# Shaping an antibody to a DJ-1/PfpI family protein

Our target is a DJ-1/PfpI family protein from Campylobacterales, or possibly one domain of it. The site is mostly loops, rich in charged and polar side chains and bordered by helices and strands. None of these binders has been made or assayed: every structure and outcome is a prediction.

Here is the target: MARVCVPLAKGFEEIEAVSLIDVMRRGGIDVVVAGVNEELVTGANGITLKADTDIKYVIADDLDMIVLPGGWDGTYALAENPTVQQLLKEMQAKEKIVGAICAAP

And here is the starting antibody Fv: VH: QVQLQQSGAEVMKPGASVKISCKGTGYTFTKHTLEWVKQRPGHGLERIGEIDPFDGSTNYNEKFRGKATFTADKSSKTAYMQLSSLTSEDSAVYYCAREAEGGGGFEYWGQGTSVTVSS VL: DVLMTQTPLSLPVSLGDQASISCRSSQSLDNGNLKNFLEWYLQKPGQSPKLLIYKVSNRASGVPDRFSGSGSGTDFTLKISRVEAEDLGVYYCFQVYNFTKTFGGGTKLEIK

Backbone model:
Amino acid sequence: MARVCVPLAKGFEEIEAVSLIDVMRRGGIDVVVAGVNEELVTGANGITLKADTDIKYVIADDLDMIVLPGGWDGTYALAENPTVQQLLKEMQAKEKIVGAICAAP
Amino acid sequence: QVQLQQSGAEVMKPGASVKISCKGTGYTFTKHTLEWVKQRPGHGLERIGEIDPFDGSTNYNEKFRGKATFTADKSSKTAYMQLSSLTSEDSAVYYCAREAEGGGGFEYWGQGTSVTVSS
Amino acid sequence: DVLMTQTPLSLPVSLGDQASISCRSSQSLDNGNLKNFLEWYLQKPGQSPKLLIYKVSNRASGVPDRFSGSGSGTDFTLKISRVEAEDLGVYYCFQVYNFTKTFGGGTKLEIK
């Protein structure tokens, strides 16, 4: 079964994040929702999601894919975070799938 | 070489606040969270929580919410913990710690800061 | 919160003995598809804690191979195959399960 990480930072786009997580889980995909040092992550429109784990404990070897949800502030925060950057580099080096939902960058 | 240097011992009165520091050198300060740990004399280790210096996000042990407040200063590469409304229960040695590269446990520890609250 | 219970509280040994320290969590540290992270630390008198074992069974850099960790679910063990004087002190387990992070109560390894 495929395992996908969906990282969340403050300011993430709730519709995109929830739709991504829900659709993938309905498809039988094992989705891990990871926060950045926060278990309760509040999106751009004030909706708070509970993360399954902290991103720093997510290991590229355990994943098939990492998908960044949209949201201007949330996506930018993830892209600049050193821990997230390192995980993305490891995913790329291991030739695993890195995706992003259509949002600002 | 990674080093965590903590501020010196503090003697405080009940009801006061104290702020102790942990300066991280030998690595990129914003790439790693810093953990804070309490140890009362004759007691075991107790996690207080952690701060990510990159964006200031925090994760507190619920027992310490309202007691401990974390901040970090990127320019001075220093993390701070403030303890408020001190009581004798706050008398302890406080450690900061940083994880190993790749998330393999807390390999780096400060030397500890003793806080004594006396009436 | 996840509570970590260490046994025994005190473990008197003779040098050269094998020692075994147990750590039990109040709930399983497995979370389906993620590996649990359980660590062991040694604190010698007057010193900061030192990492011995991470991710249940991996020895940290510089840790002798007489230290080994094992376990899963709720039950974890640290073994020392031949106790040396430098091994004396207080041992703590530490769980990292998502955002919940907890030390055990400690086990003092001391000379009989």
């Amino acid at each position: 079964m495929a395992r996908v990480c969906v990282p969340l930072a403050k300011g993430f786009e709730e519709i995109e994040a929830v739709s991504l997580i829900d659709v993938m889980r309905r498809g039988g995909i094992d989705v891990v929702v990871a926060g950045v040092n926060e278990e309760l992550v509040t999106g751009a429109n004030g909706i708070t999601l509970k993360a399954d784990t902290d991103i720093k404990y997510v290991i590229a070897d355990d994943l098939d894919m990492i998908v960044l949800p949209g949201g201007w502030d949330g996506t930018y925060a993830l892209a600049e975070n050193p821990t997230v950057q390192q995980l993305l580099k490891e995913m790329q080096a291991k030739e695993k799938i890195v995706g992003a939902i259509c949002a600002a960058p | 070489q990674v080093q965590l240097q903590q501020s010196g011992a503090e003697v405080m009165k009940p009801g006061a606040s104290v702020k102790i520091s942990c300066k991280g050198t030998g690595y990129t300060f914003t790439k790693h969270t810093l953990e804070w740990v309490k140890q009362r004399p004759g007691h075991g280790l107790e996690r207080i929580g952690e701060i990510d210096p990159f964006d200031g996000s925090t994760n507190y042990n619920e027992k310490f919410r309202g007691k401990a407040t974390f901040t970090a200063d990127k320019s001075s590469k220093t993390a701070y913990m403030q303890l408020s409304s001190l009581t004798s229960e706050d008398s302890a040695v406080y450690y900061c710690a940083r994880e190993a590269e790749g998330g393999g446990g807390f390999e780096y520890w400060g030397q500890g800061t003793s806080v004594t609250v006396s009436s | 919160d996840v509570l970590m219970t260490q046994t025994p509280l005190s473990l008197p040994v003779s040098l050269g003995d094998q020692a075994s320290i147990s750590c039990r969590s109040s709930q399983s540290l497995d979370n389906g598809n993620l590996k649990n992270f359980l660590e062991w630390y040694l604190q010698k008198p007057g010193q900061s804690p030192k990492l011995l074992i991470y991710k249940v069974s991996n020895r940290a850099s510089g840790v002798p191979d007489r230290f080994s960790g094992s376990g899963s679910g709720t039950d974890f063990t640290l073994k020392i195959s031949r106790v040396e004087a430098e091994d004396l002190g207080v041992y703590y387990c530490f769980q990292v399960y998502n955002f919940t992070k907890t030390f055990g109560g400690g086990t003092k390894l001391e000379i009989k």

Numbering is sequential along each chain. Antibody residues carry VH or VL, and unlabelled residues belong to the target. We compare each mutant with the reference, the best design so far.

## CDR-L3 and the loops around it

We begin with VL F99N, and predicted binding is much weaker. In the reference, this CDR-L3 phenylalanine lies against N37, E38, E39, A51, T53 and D54. The mutant cannot be placed reliably on the target. Although these neighbours are mostly polar, a small amide probably cannot replace a broad ring resting on their backbones and side-chain carbons.

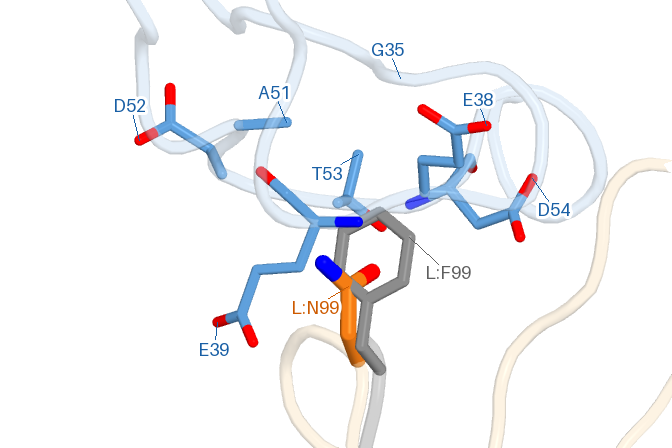
VL F99N laid onto the earlier pose near target E38, E39, T53 and D54, with the old side chain gray, the new one orange and the target blue. The close-ups each come from a single predicted structure, whose polar contacts are dashed; a bond that most other predictions lack is treated as absent in the text.

With VL N33K and VL F99Q, the modelled interface deteriorates. VL N33, in CDR-L1, had touched R3 and made a backbone hydrogen bond to it. Lysine could be repelled by that arginine, and the ring is gone too, but the pose is too uncertain to separate these effects.

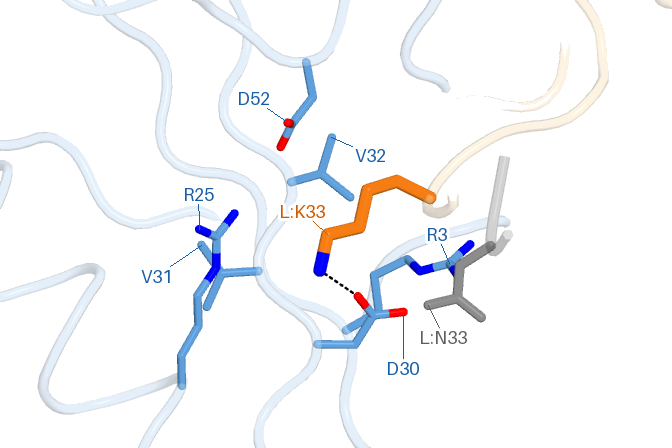
VL N33K near target R3, V32 and D52.

Pairing VH T33F with VL F37H gives weaker predicted binding and no dependable pose. Phenylalanine cannot keep the CDR-H1 threonine's hydrogen bond to K56, while histidine is more polar than the ring that lay against Y57 and I59. Either swap could be responsible.

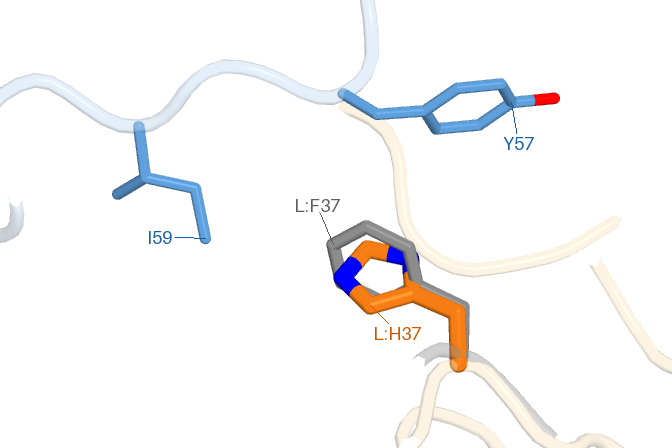
VL F37H laid onto the earlier pose beside target Y57 and I59.

VH F54W leaves the modelled interface essentially unchanged. This CDR-H2 phenylalanine covers E80, N81 and P82, and tryptophan keeps E80 and P82. Aromatic faces commonly sit well on proline, and either ring seems to serve.

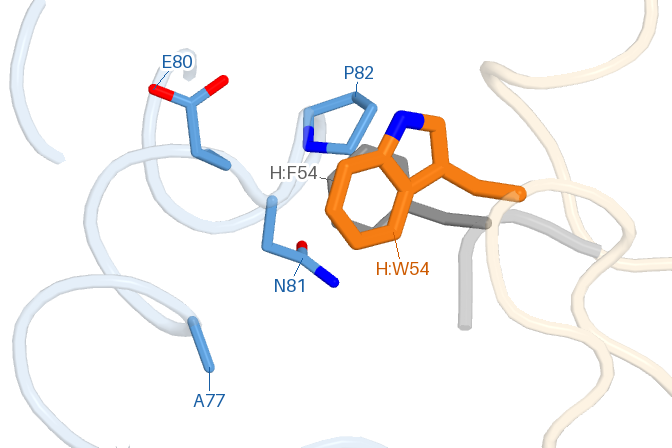
VH F54W beside target E80, N81 and P82.

For VH S57K with VL F99V, predicted binding is far weaker. The CDR-H2 serine had touched E38 and made a backbone hydrogen bond to N37. Lysine might suit this acidic neighbourhood, but valine offers much less surface than phenylalanine, and no trustworthy arrangement emerges.

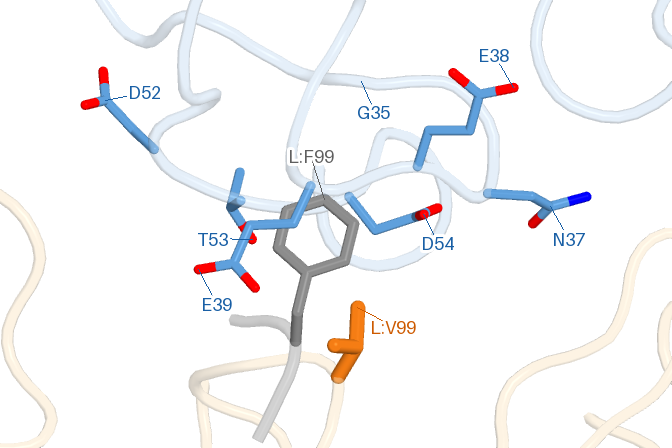
VL F99V among target N37, E38, E39, T53 and D54.

## Around K56, Y57 and the neighbouring loop

Now take VL F37P with VL Y97G: predicted binding holds about level. Proline gives up the contacts with Y57 and I59, while glycine, replacing a tyrosine with no lasting target contact, just grazes Y57. Hydrogen bonds from VH S57 to N37 and VL N33 to R3 disappear, but new ones from VH D52 to N37 and VL N98 to T53 may compensate.

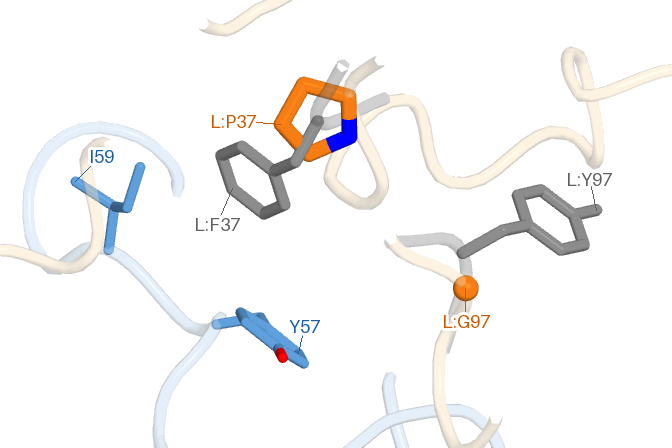
VL Y97G and VL F37P near target Y57 and I59.

VH T33H with VH T58A also makes little difference to the modelled interface. Histidine keeps the hydrogen bond to K56 and rests against both K56 and N37. Alanine loses only a faint touch on N37 and E38. So a ring can fit at VH 33, at least one that can accept a hydrogen bond.

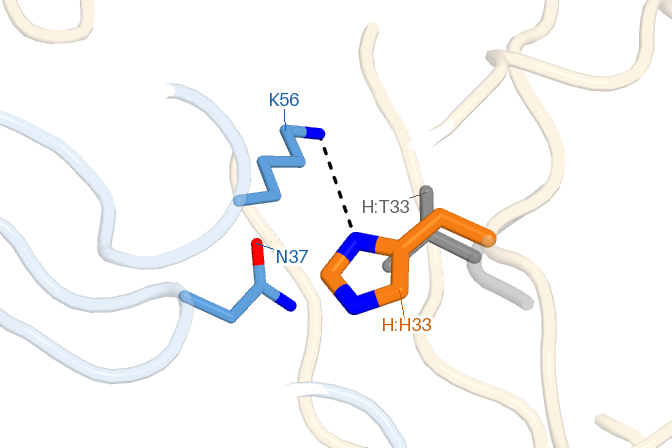
VH T33H beside target N37 and K56.

The modelled interface deteriorates sharply with VL N33D and VL F99L. Aspartate could in principle pair with R3, and leucine stays hydrophobic, yet the complex has no reliable pose. Perhaps VL 99 needs a flat shape as well, though the accompanying swap prevents a firm conclusion.

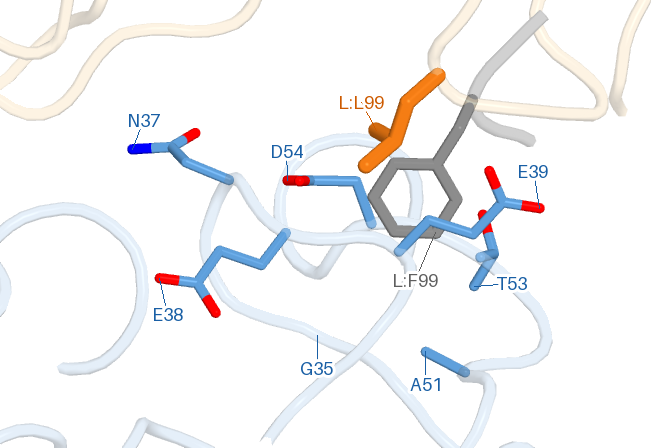
VL F99L among target N37, E38, E39, A51, T53 and D54.

Combine VH N59Q with VL F99Y, and predicted binding is weaker. Glutamine lengthens a side chain that only brushed N37, and tyrosine adds a hydroxyl to the ring. That hydroxyl may be hard to accommodate, but with the placement unresolved we cannot single it out.

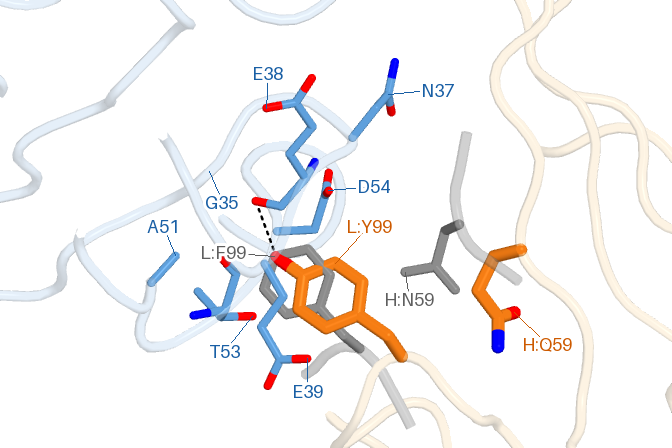
VL F99Y and VH N59Q near target N37, E38, E39, T53 and D54.

## CDR-L1 and the edge of the site

With VL K35T, the modelled interface improves greatly. The lysine had hardly reached D62. Threonine hydrogen-bonds to D62 through both side chain and backbone, and rests against I59. Nearby, VL L34 shifts from T53 to D62, and VL N33 loses its bond to R3.

Why give up a positive charge beside an aspartate? Lysine is long and flexible, whereas threonine holds a hydroxyl and a methyl close to the backbone, plausibly suiting an acid next to an isoleucine. This mutant becomes the reference.

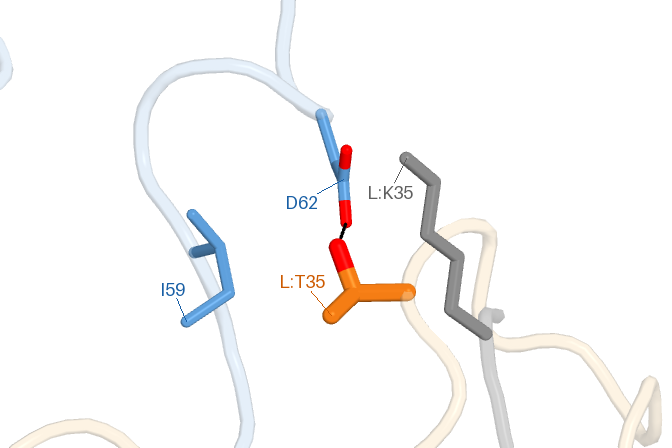
VL K35T beside target I59 and D62.

## The central contacts

VH T58D together with VL V96Y makes predicted binding much weaker. Both positions keep their contacts, faintly with N37 and more closely with Y57, respectively. VH N59 gains a hydrogen bond to N37, while VL T35 loses I59. Crowding or the added charge may matter, but the contacts do not explain so large a loss.

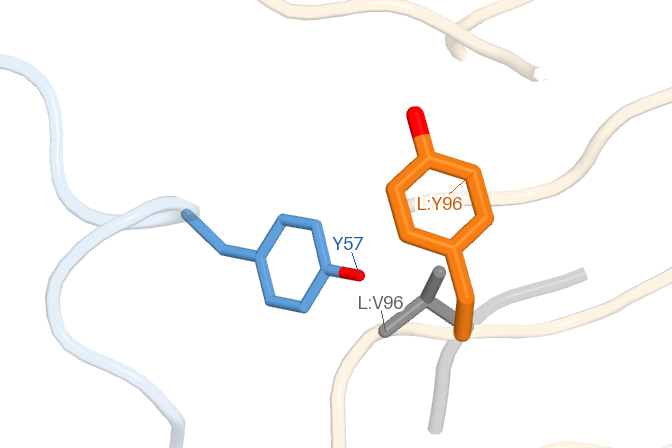
VL V96Y beside target Y57.

Under VH D52S and VL F99K, the modelled interface deteriorates badly, and the pose becomes uncertain. Serine shortens a side chain that lay against N37. Lysine looks like a partner for E38, E39 and D54, but in this pairing its charge does not appear to make up for the missing ring.

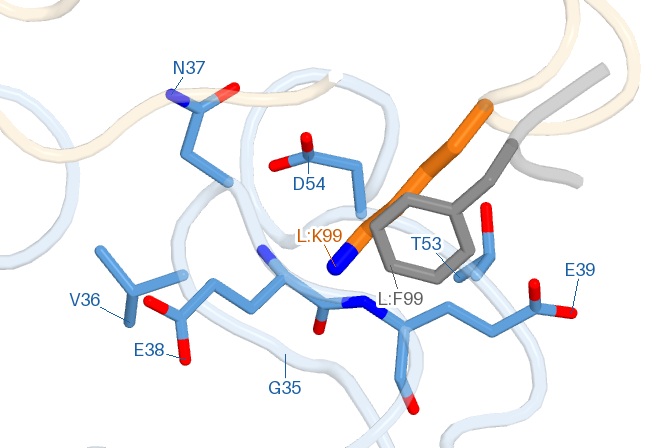
VL F99K laid onto the earlier pose near target E38, E39, T53 and D54.

Predicted binding is weaker for VH E99Y with VL K101V. In the current reference, that CDR-H3 glutamate forms a salt bridge with K56, and both original residues hydrogen-bond to Y57. Tyrosine still lies against Y57 and valine skims it, but those polar links vanish, as does the bond from VH T33 to K56. Their loss probably outweighs any relief from removing a lysine near K56.

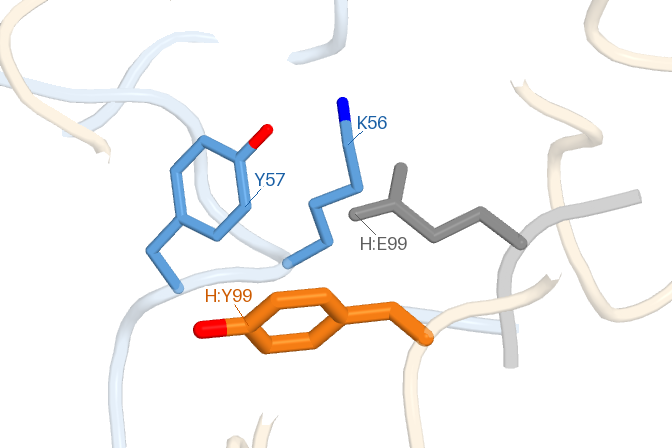
VH E99Y beside target K56 and Y57.

On its own, VH E50Y causes the modelled interface to deteriorate. This CDR-H2 glutamate sits near the like-charged D54 but forms a salt bridge with K56. Tyrosine hydrogen-bonds to N37 and D54, and VH E35 picks up a bridge to K56. However, VH K31 loses P82 and VL T35 loses I59, suggesting that the bulkier residue unsettles the wider fit.

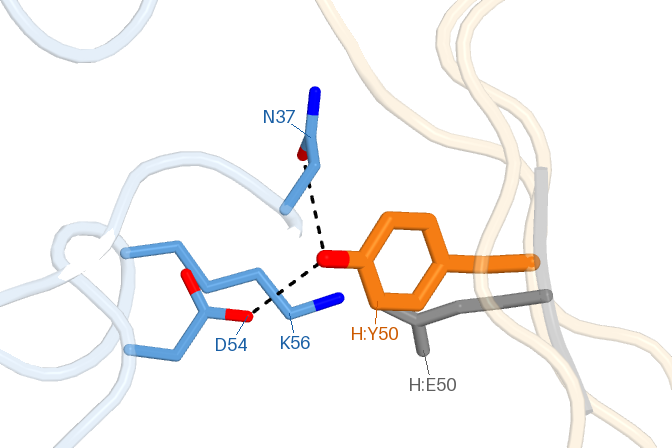
VH E50Y among target N37, D54 and K56.

## The flanking loops of VL and VH

VL G32V leaves predicted binding much as it was. Valine preserves glycine's backbone hydrogen bond to R3 and adds contact with the target's V32, D52 and T53. Meanwhile VL T35 loses I59 and VL N98 loses D52, so the gains and losses may cancel.

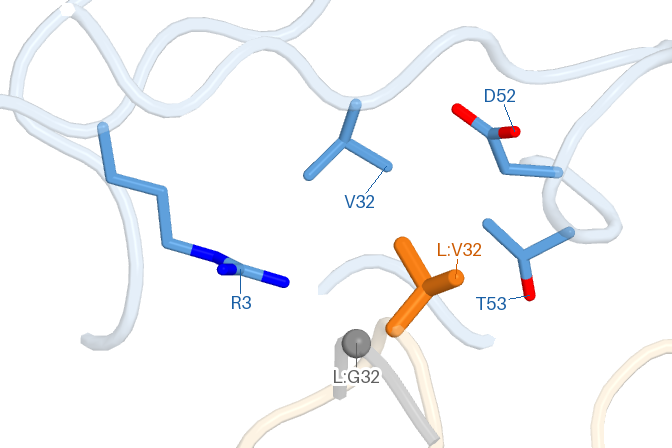
VL G32V near target R3, V32, D52 and T53.

With VH D52E and VH S57I, predicted binding is stronger. Glutamate, one carbon longer than aspartate, keeps N37 and reaches K56 for a salt bridge. Isoleucine trades serine's hydrogen bond to N37 for close contact with N37 and E38. VL N98 gains a hydrogen bond to T53, while VH T33 loses its bond to K56. Either swap could contribute, and both enter the reference.

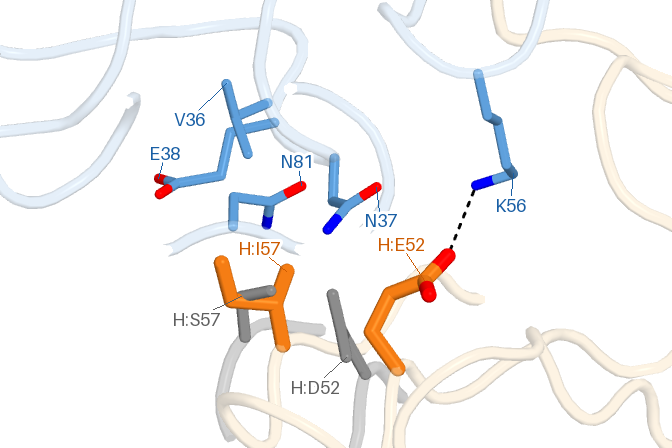
VH S57I and VH D52E near target N37, E38 and K56.

VH N59D with VL K101M produces a steep deterioration in the modelled interface, leaving no credible pose. In this reference, VH N59 hydrogen-bonds to the backbone of N37 and VL K101 to Y57. Aspartate brings negative charge toward an acidic loop, and methionine cannot donate lysine's hydrogen bond. Both are plausible costs.

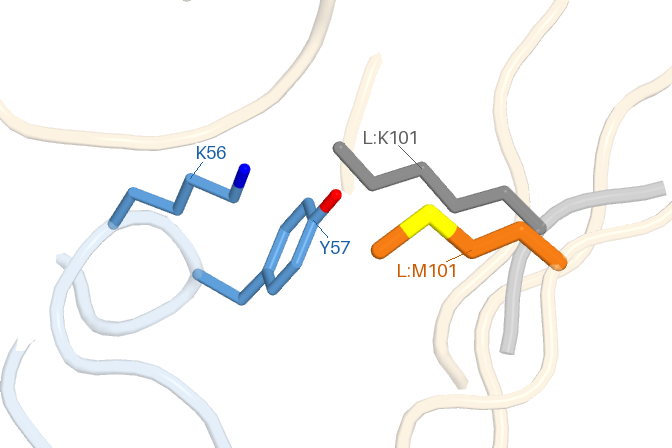
VL K101M beside target K56 and Y57.

The modelled interface improves with VH E101I and VL N58D. In CDR-H3, glutamate had only glanced off Q86, whereas isoleucine settles against it, perhaps covering the glutamine's carbons without burying a charge. VL 58, in CDR-L2, makes no persistent target contact before or after. The isoleucine is the likelier contributor, but neither swap is tested alone, and both are kept.

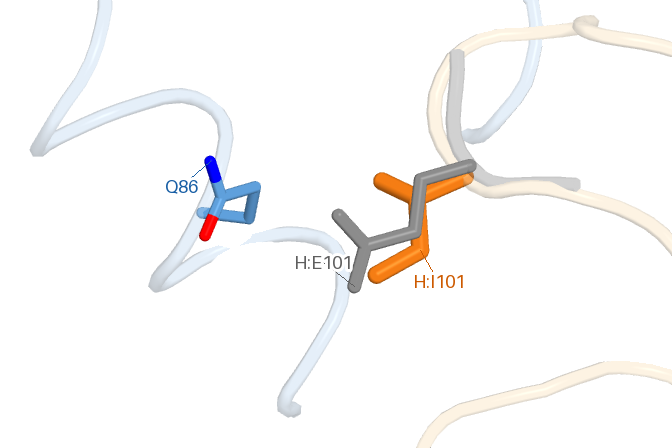
VH E101I beside target Q86.

## What this target wants

The best design carries VL K35T, VL N58D, VH D52E, VH S57I and VH E101I. Its interface is modelled with confidence, and its predicted binding is much stronger than at the start.

Its sequence is: VH: QVQLQQSGAEVMKPGASVKISCKGTGYTFTKHTLEWVKQRPGHGLERIGEIEPFDGITNYNEKFRGKATFTADKSSKTAYMQLSSLTSEDSAVYYCAREAIGGGGFEYWGQGTSVTVSS VL: DVLMTQTPLSLPVSLGDQASISCRSSQSLDNGNLTNFLEWYLQKPGQSPKLLIYKVSDRASGVPDRFSGSGSGTDFTLKISRVEAEDLGVYYCFQVYNFTKTFGGGTKLEIK

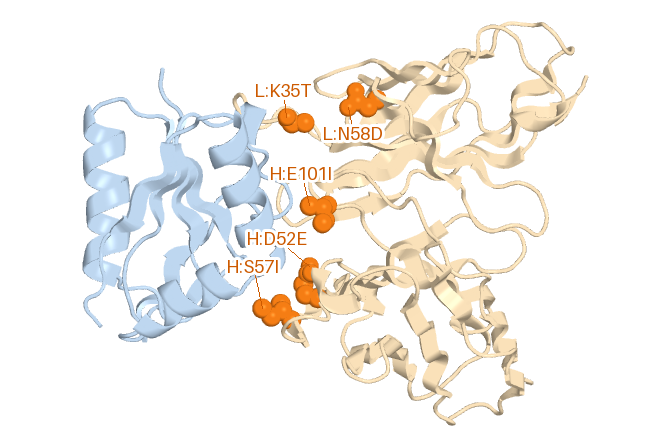
The whole final complex, with the target pale blue, the antibody pale orange and side chains that differ from the start as orange spheres.

The predictions favor phenylalanine at VL 99, spread across E38, E39, A51, T53 and D54. Every mutant replacing it fares worse, although only asparagine is tested alone. They also favor a short hydroxyl-bearing side chain, threonine, at VL 35, where it serves both D62 and I59.

At the centre, the favored arrangement offers K56 glutamates at VH 50 and VH 52, and offers Y57 hydrogen bonds from VH E99 and VL K101. Toward the edges, it uses an aromatic ring at VH 54 against P82, with isoleucines at VH 57 against N37 and E38 and at VH 101 against Q86. The evidence for the isoleucines and VH E52 comes from paired swaps.

The models argue against tyrosine at VH 50, and paired swaps counsel caution over nonpolar residues at VL 101, tyrosine at VL 96 or VH 99, and acids at VH 58 or VH 59. On this charged surface, they favor side chains with the right reach and shape over those that merely supply an opposite charge or more bulk.